Side-chain choices for a minibinder against cellulose synthase subunit D

How can a small helical protein cover a surface where oily and aromatic side chains lie among acidic ones? It has to shield the former from water without stranding the latter. That is the problem at this site on cellulose synthase subunit D from Burkholderiaceae.

Target sequence: MVPILDYLLEHQISPQWRGMLTALASEFEAQIGRDELRQLMHRVGSRFAAAHPLPACESTAELARTLNLYWHDMDWGYVELADEAESLRIVHYCAPLQAFGGTALAWTPAFLEGVYQTWLSALGAQGLSVAQTSGYSEDTAIEFRLGRHPV

Starting binder, 80 residues: MTAAERLEQAKKNGLFAVEQYERKARELGLDKNEDLRRAAERFERKYDRGEFEDKAEVEEVFAEFVKQRDEAVAEYRRRR

Structure prediction before any mutation:
């Protein structure tokens, strides 16, 4: 059986970058602590989002459609959003973060945390924070929540 | 994760992969390959109808799609 995740990795990441990204992450892990690596990736995500602003959205359904046009176009997977009583649940599927290697999944999702934080703040969610609320295990889904979180 | 959550994620990952390949196949004219199209449609139909029983079945149906994709790409490359 062909693992779906191996197929996705082979087709979302150009061969010229895949081994380089894994080697880069491995070297960073050898030199830098995990908390600092998460902060670095969060800032990378913030820079990415600032360079790619989203149009205004008036509803959760409109936001999900807008995000998914962008994510599908870049081959970065897709997202599902759910309104909950105290937060917005954000589940991102098929992000190609495995290109950095399996151990880097402990910190590389912070890239998306930074992306969503920056985009949602720009769309009117100032005063709220985005936090990762699940790991990135073998199934590629990553959960985040936008809401009021203790710092 | 529960078995149901694993099934749901596998279905969504597989659908994304099939849809991405269909987009790329149209760019190369491979969307005319009937065996590949049928394999993609089988995955999509089972997804739309909620007919996958477990993750292993999702992976099995996906593997048939990959087999057909690989054969189609190999044929395309031989004709270049």
């Amino acid at each position: 059986m062909v693992p779906i995740l191996d197929y996705l990795l082979e087709h979302q990441i150009s061969p010229q970058w895949r081994g380089m990204l894994t080697a880069l992450a491995s070297e960073f892990e050898a030199q830098i602590g995990r908390d600092e690596l998460r902060q670095l990736m969060h800032r990378v995500g913030s820079r990415f989002a600032a360079a790619h602003p989203l149009p205004a959205c008036e509803s959760t359904a409109e936001l999900a459609r807008t995000l998914n046009l962008y994510w599908h176009d870049m081959d970065w997977g897709y997202v599902e959003l759910a309104d909950e009583a105290e937060s917005l649940r954000i589940v991102h599927y098929c992000a190609p973060l495995q290109a950095f290697g399996g151990t880097a999944l402990a910190w590389t999702p912070a890239f998306l945390e930074g992306v969503y934080q920056t985009w949602l703040s720009a769309l009117g969610a100032q005063g709220l924070s985005v936090a990762q609320t699940s790991g990135y295990s073998e199934d590629t889904a990553i959960e985040f929540r936008l809401g009021r979180h203790p710092v | 994760m529960t078995a149901a959550e694993r099934l749901e994620q596998a279905k969504k990952n597989g659908l994304f992969a099939v849809e991405q390949y269909e987009r790329k196949a149209r760019e190369l004219g491979l969307d005319k390959n009937e065996d590949l199209r049928r394999a993609a449609e089988r995955f999509e139909r089972k997804y739309d109808r909620g007919e996958f029983e477990d993750k292993a079945e999702v992976e099995e149906v996906f593997a048939e799609f990959v087999k057909q994709r690989d054969e189609a790409v190999a044929e395309y490359r031989r004709r270049r």

All structures and effects on binding here are computed, not measured, and may be mistaken. Each mutant carries one binder substitution and is compared with the baseline, the best design so far.

What does R69Y do in helix 3, where the arginine rests against target His11 and hydrogen-bonds to it?

Prediction: Predicted affinity is about the same, and Arg69 stays. The tyrosine finds no lasting partner, while binder Gln9 and Asn13 gain hydrogen bonds to target Tyr78, possibly offsetting the loss.

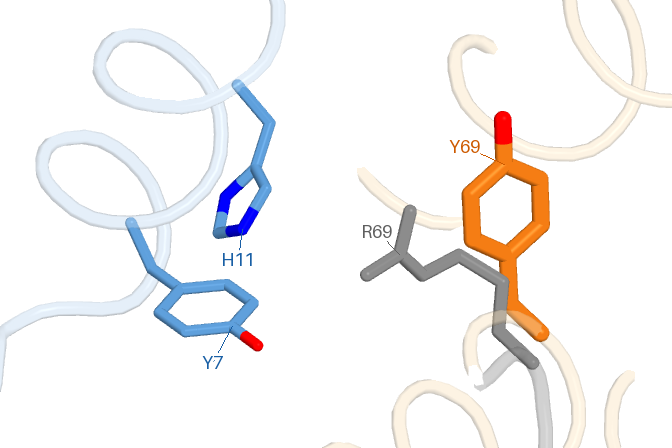
R69Y near target Tyr7 and His11, with the old side chain gray, the new one orange and target residues blue. Each close-up shows one of several predicted models, with close polar atoms joined by dashes; the discussion ignores those that don't recur across predictions.

What about F62M, replacing a helix 3 ring that lies against target Ile4 and Tyr7?

Prediction: Predicted affinity is far lower. The mutant has no reliably modelled binding position, suggesting that flexible methionine cannot replace a broad, rigid ring on this hydrophobic patch.

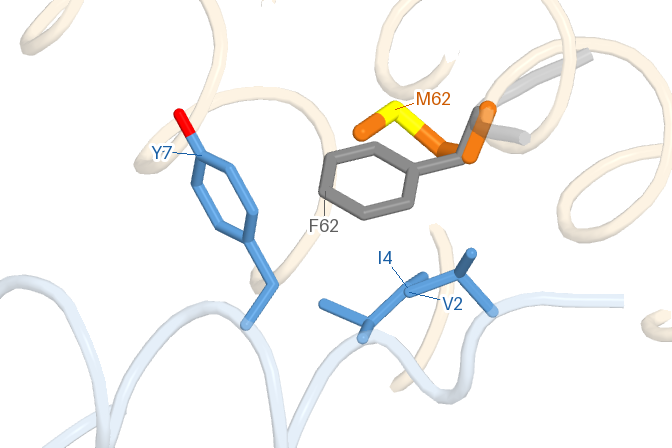
F62M laid onto the baseline pose, with target Val2, Ile4 and Tyr7.

Binder Phe16, in helix 1, sits among target Leu8, His72, Gly77, Tyr78 and Cys94. What does adding a hydroxyl through F16Y do?

Prediction: It is predicted to stabilize the complex, and joins the baseline. Tyrosine keeps those neighbors and hydrogen-bonds to target Asp75 and the Gly77 backbone, while binder Tyr21 meets target Leu8 and His11. The hydroxyl probably satisfies the pocket's polar edge without sacrificing packing.

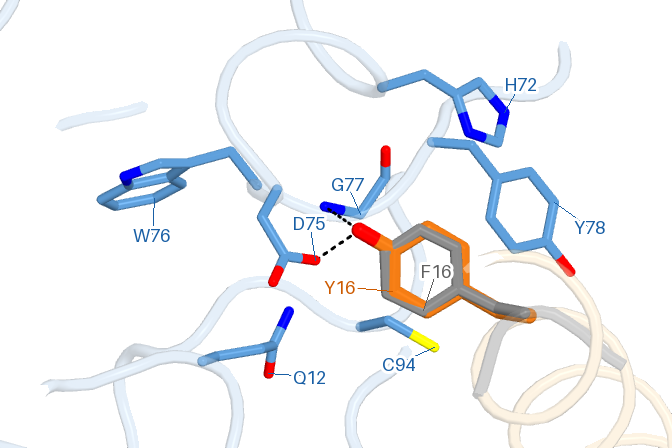
F16Y with target His72, Asp75, Gly77, Tyr78 and Cys94.

What if Y16E puts a carboxylate in that pocket, where the tyrosine bonds to target Asp75 and Gly77?

Prediction: Predicted affinity decreases sharply, and no dependable bound arrangement emerges. Glutamate likely leaves the ring's space unfilled and repels target Asp75.

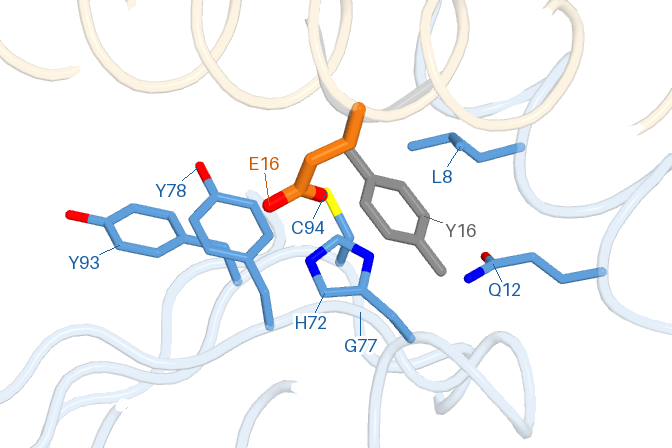
Y16E laid onto the baseline pose, with target Leu8, His72, Gly77 and Tyr78.

How does N13Y fare, given that this helix 1 asparagine touches target Cys94 and hydrogen-bonds to Thr140?

Prediction: Predicted affinity is lower. Tyrosine reaches target Leu5 and Leu8 and bonds to the Cys94 backbone, but the Thr140 bond disappears and binder Tyr21 leaves target Leu8 and His11. The ring may gain its contacts by displacing the helix.

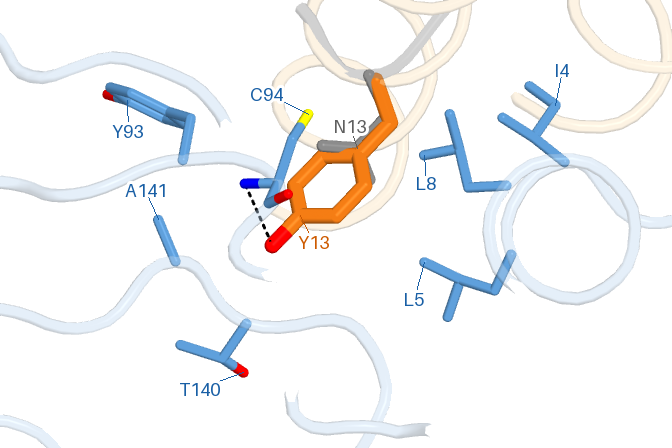
N13Y with target Leu5, Leu8, Cys94 and Thr140.

What follows from Y16V, which trades the ring between target Leu8, His72 and Tyr78 for a short, branched side chain?

Prediction: The substitution is predicted to destabilize the complex greatly. Valine touches only target Tyr78, and the hydroxyl's bonds are gone. Hydrophobicity apparently needs enough reach to fill this pocket.

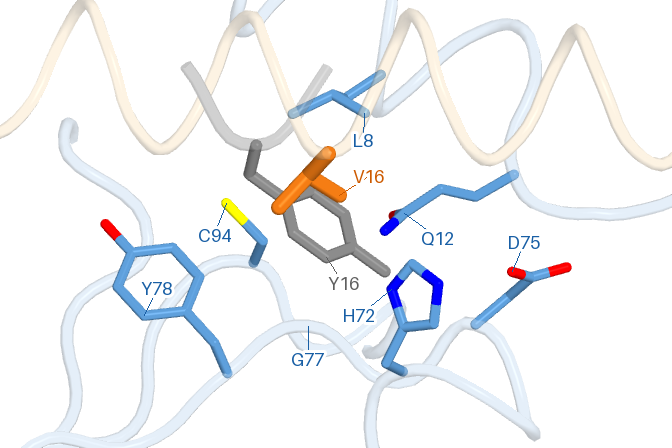
Y16V with target Leu8, His72, Asp75 and Tyr78.

Binder Lys12, in helix 1, forms a salt bridge with target Glu80 and a hydrogen bond with Tyr93. What is the effect of K12I?

Prediction: Predicted affinity is much lower, and the binder's placement becomes uncertain. Isoleucine can supply neither interaction, and its branched shape may fit poorly here.

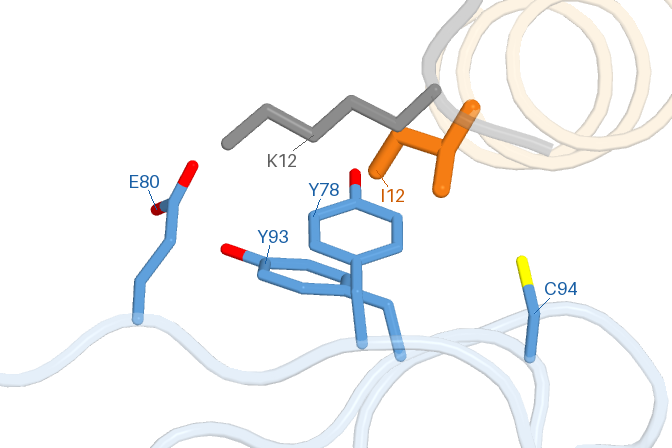
K12I with target Tyr78, Glu80 and Tyr93.

What happens with A63W, at a helix 3 alanine that only grazes target Val2?

Prediction: Predicted affinity decreases. Tryptophan spreads over target Met1, Val2 and Tyr7, but binder Tyr16 loses its bond to target Asp75. Bulk on one helix may disturb the seating of another.

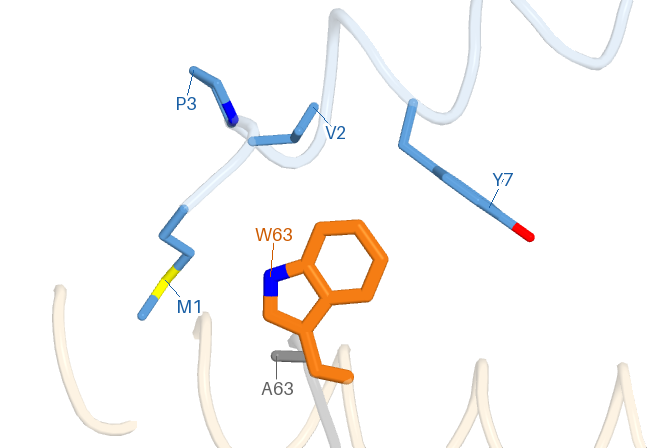
A63W with target Met1, Val2, Pro3 and Tyr7.

And K12G, which removes the side chain that engages target Glu80 and Tyr93?

Prediction: Predicted affinity is lower, though less severely than with isoleucine. Glycine just brushes target Tyr78, and binder Tyr16 and Lys24 lose their links to target Asp75. Both replacements forfeit the charge pair, but glycine perhaps avoids an added steric cost.

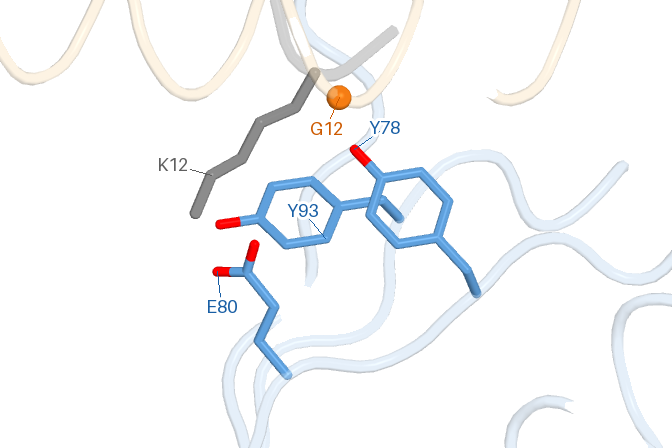
K12G with target Tyr78, Glu80 and Tyr93.

What comes of E22S, at a helix 1 glutamate with no persistent target contact?

Prediction: Predicted affinity increases, and Ser22 enters the baseline. Serine also stays clear of the target, although binder Asn13 now touches target Leu5. The contacts do not readily explain the gain; less negative charge near an acidic target is one possibility.

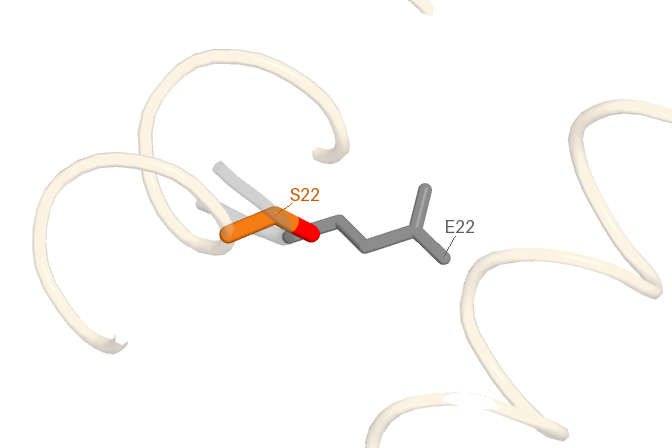
E22S, with no target residue close enough to draw.

Binder Val66, in helix 3, leans on target Tyr7. How does V66F compare?

Prediction: It is predicted to destabilize the complex. Phenylalanine still meets target Tyr7, but binder Arg69 and Asp70 lose their hydrogen bonds to that residue, perhaps because the larger side chain holds it away.

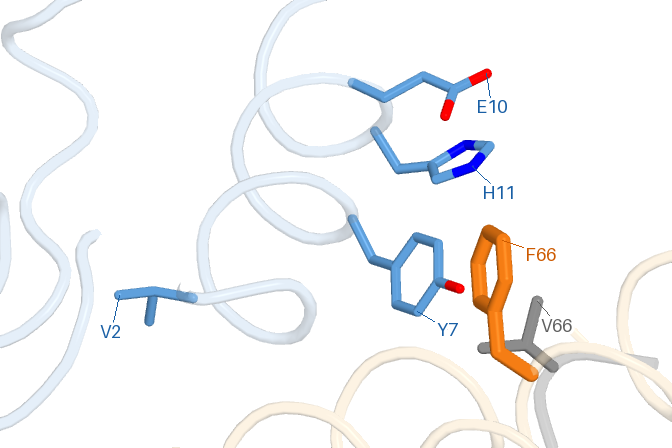
V66F with target Val2, Tyr7, Glu10 and His11.

What does N13H change, now that the asparagine touches target Leu5 and Cys94 and hydrogen-bonds to Tyr78?

Prediction: The mutant has lower predicted affinity. Histidine retains those interactions and adds packing against target Tyr78 and Tyr93, so contacts alone do not account for the decline. A ring may be awkward to accommodate here.

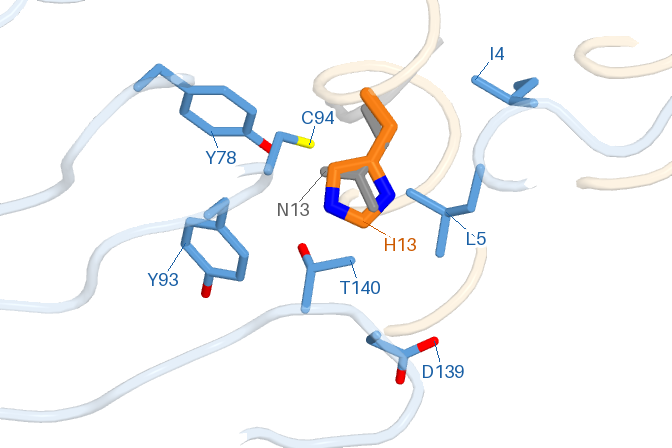
N13H with target Leu5, Tyr78, Tyr93 and Cys94.

What about V66A, which trims the valine against target Tyr7 to a methyl group?

Prediction: Predicted affinity is far higher, and Ala66 is carried forward. Alanine still touches target Tyr7. Binder Glu59 now packs against target Ile4 and bonds to its backbone, and binder Ala63 meets target Met1. Together with V66F, this suggests that a small residue lets helix 3 settle closer.

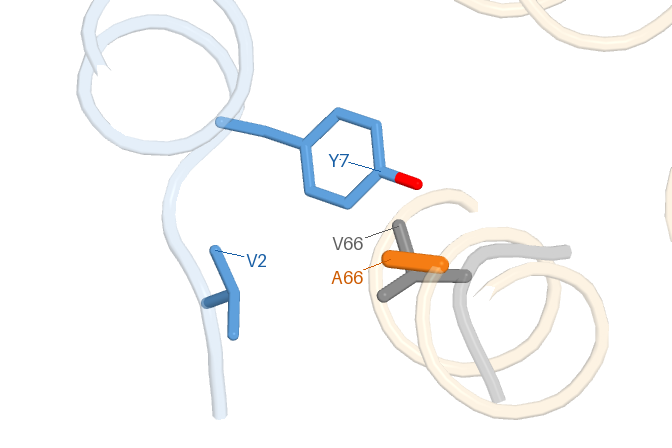
V66A with target Val2 and Tyr7.

In this baseline, binder Asn13 touches target Cys94 and hydrogen-bonds to Tyr78 and the Asp139 backbone. What does N13F do?

Prediction: A large decrease in predicted affinity follows. Phenylalanine contacts target Tyr78, Tyr93, Cys94 and Asp139 but makes neither hydrogen bond, and binder Gln9 also loses its bond to target Tyr78. All the rings tried here fall behind asparagine, suggesting that compactness matters alongside polarity.

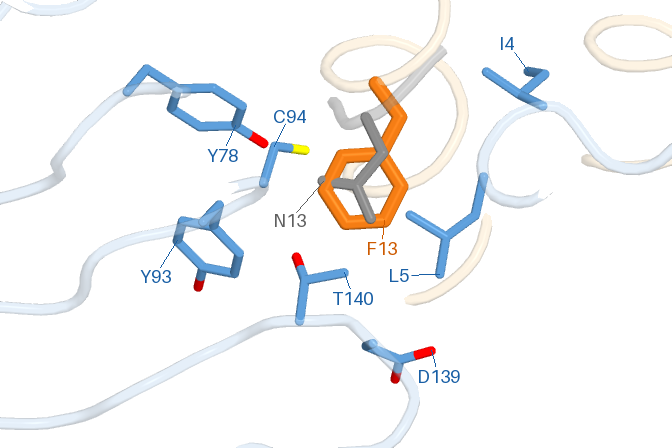
N13F with target Tyr78, Tyr93, Cys94 and Asp139.

How does R23K fare in helix 1, where the arginine hydrogen-bonds to the backbone of target His72?

Prediction: Predicted affinity is essentially unchanged, so the baseline keeps Arg23. Lysine instead forms a salt bridge with target Asp73, plausibly an even exchange.

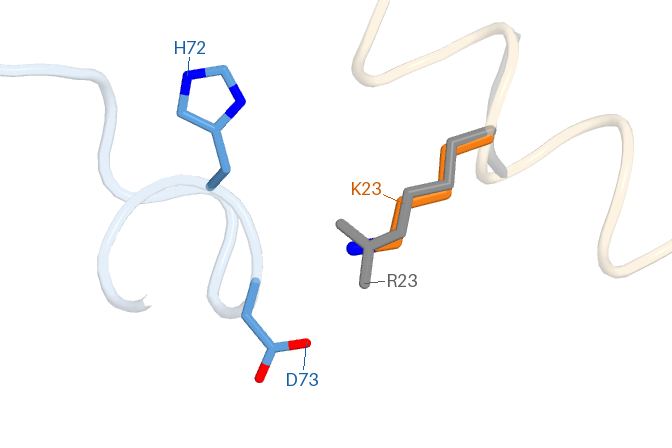
R23K with target His72 and Asp73.

Binder Tyr21, in helix 1, lies against target Tyr7, Leu8 and His11 and hydrogen-bonds to Asp75. What is the effect of Y21H?

Prediction: It is predicted to destabilize the complex strongly. Histidine keeps target Tyr7 and His11 but loses Leu8 and Asp75. It is probably too short to span both the hydrophobic patch and the carboxylate.

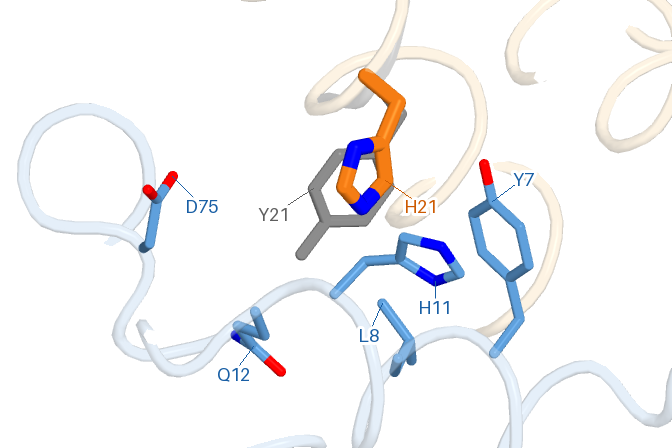
Y21H with target Tyr7, Leu8, His11 and Asp75.

The best design overall combines F16Y, E22S and V66A, and its predicted affinity is far higher than that of the start.

Final sequence: MTAAERLEQAKKNGLYAVEQYSRKARELGLDKNEDLRRAAERFERKYDRGEFEDKAEVEEVFAEFAKQRDEAVAEYRRRR

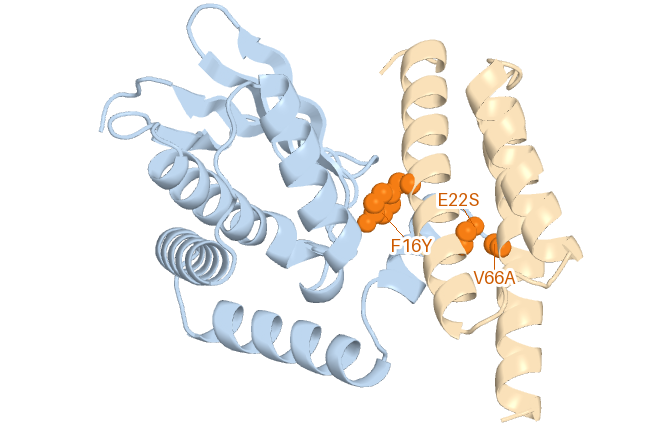
The final complex, with the target pale blue, the binder pale orange and side chains that differ from the start as orange spheres.

What does this target want from a binder? On helix 1, the predictions favor tyrosines at positions 16 and 21, each packing against target Leu8 and offering a hydroxyl to Asp75. They also favor lysine at 12, opposite target Glu80, and compact, polar asparagine at 13. Position 23 accepts arginine or lysine, and serine is preferred to glutamate at 22, outside the contact surface.

On helix 3, the predictions favor phenylalanine at 62, against target Ile4 and Tyr7, with small alanines at 63 and 66. They argue against rings at 13, 63 or 66, against losing the charge at 12, and against replacing the large aromatics at 16, 21 and 62 with smaller or more flexible side chains.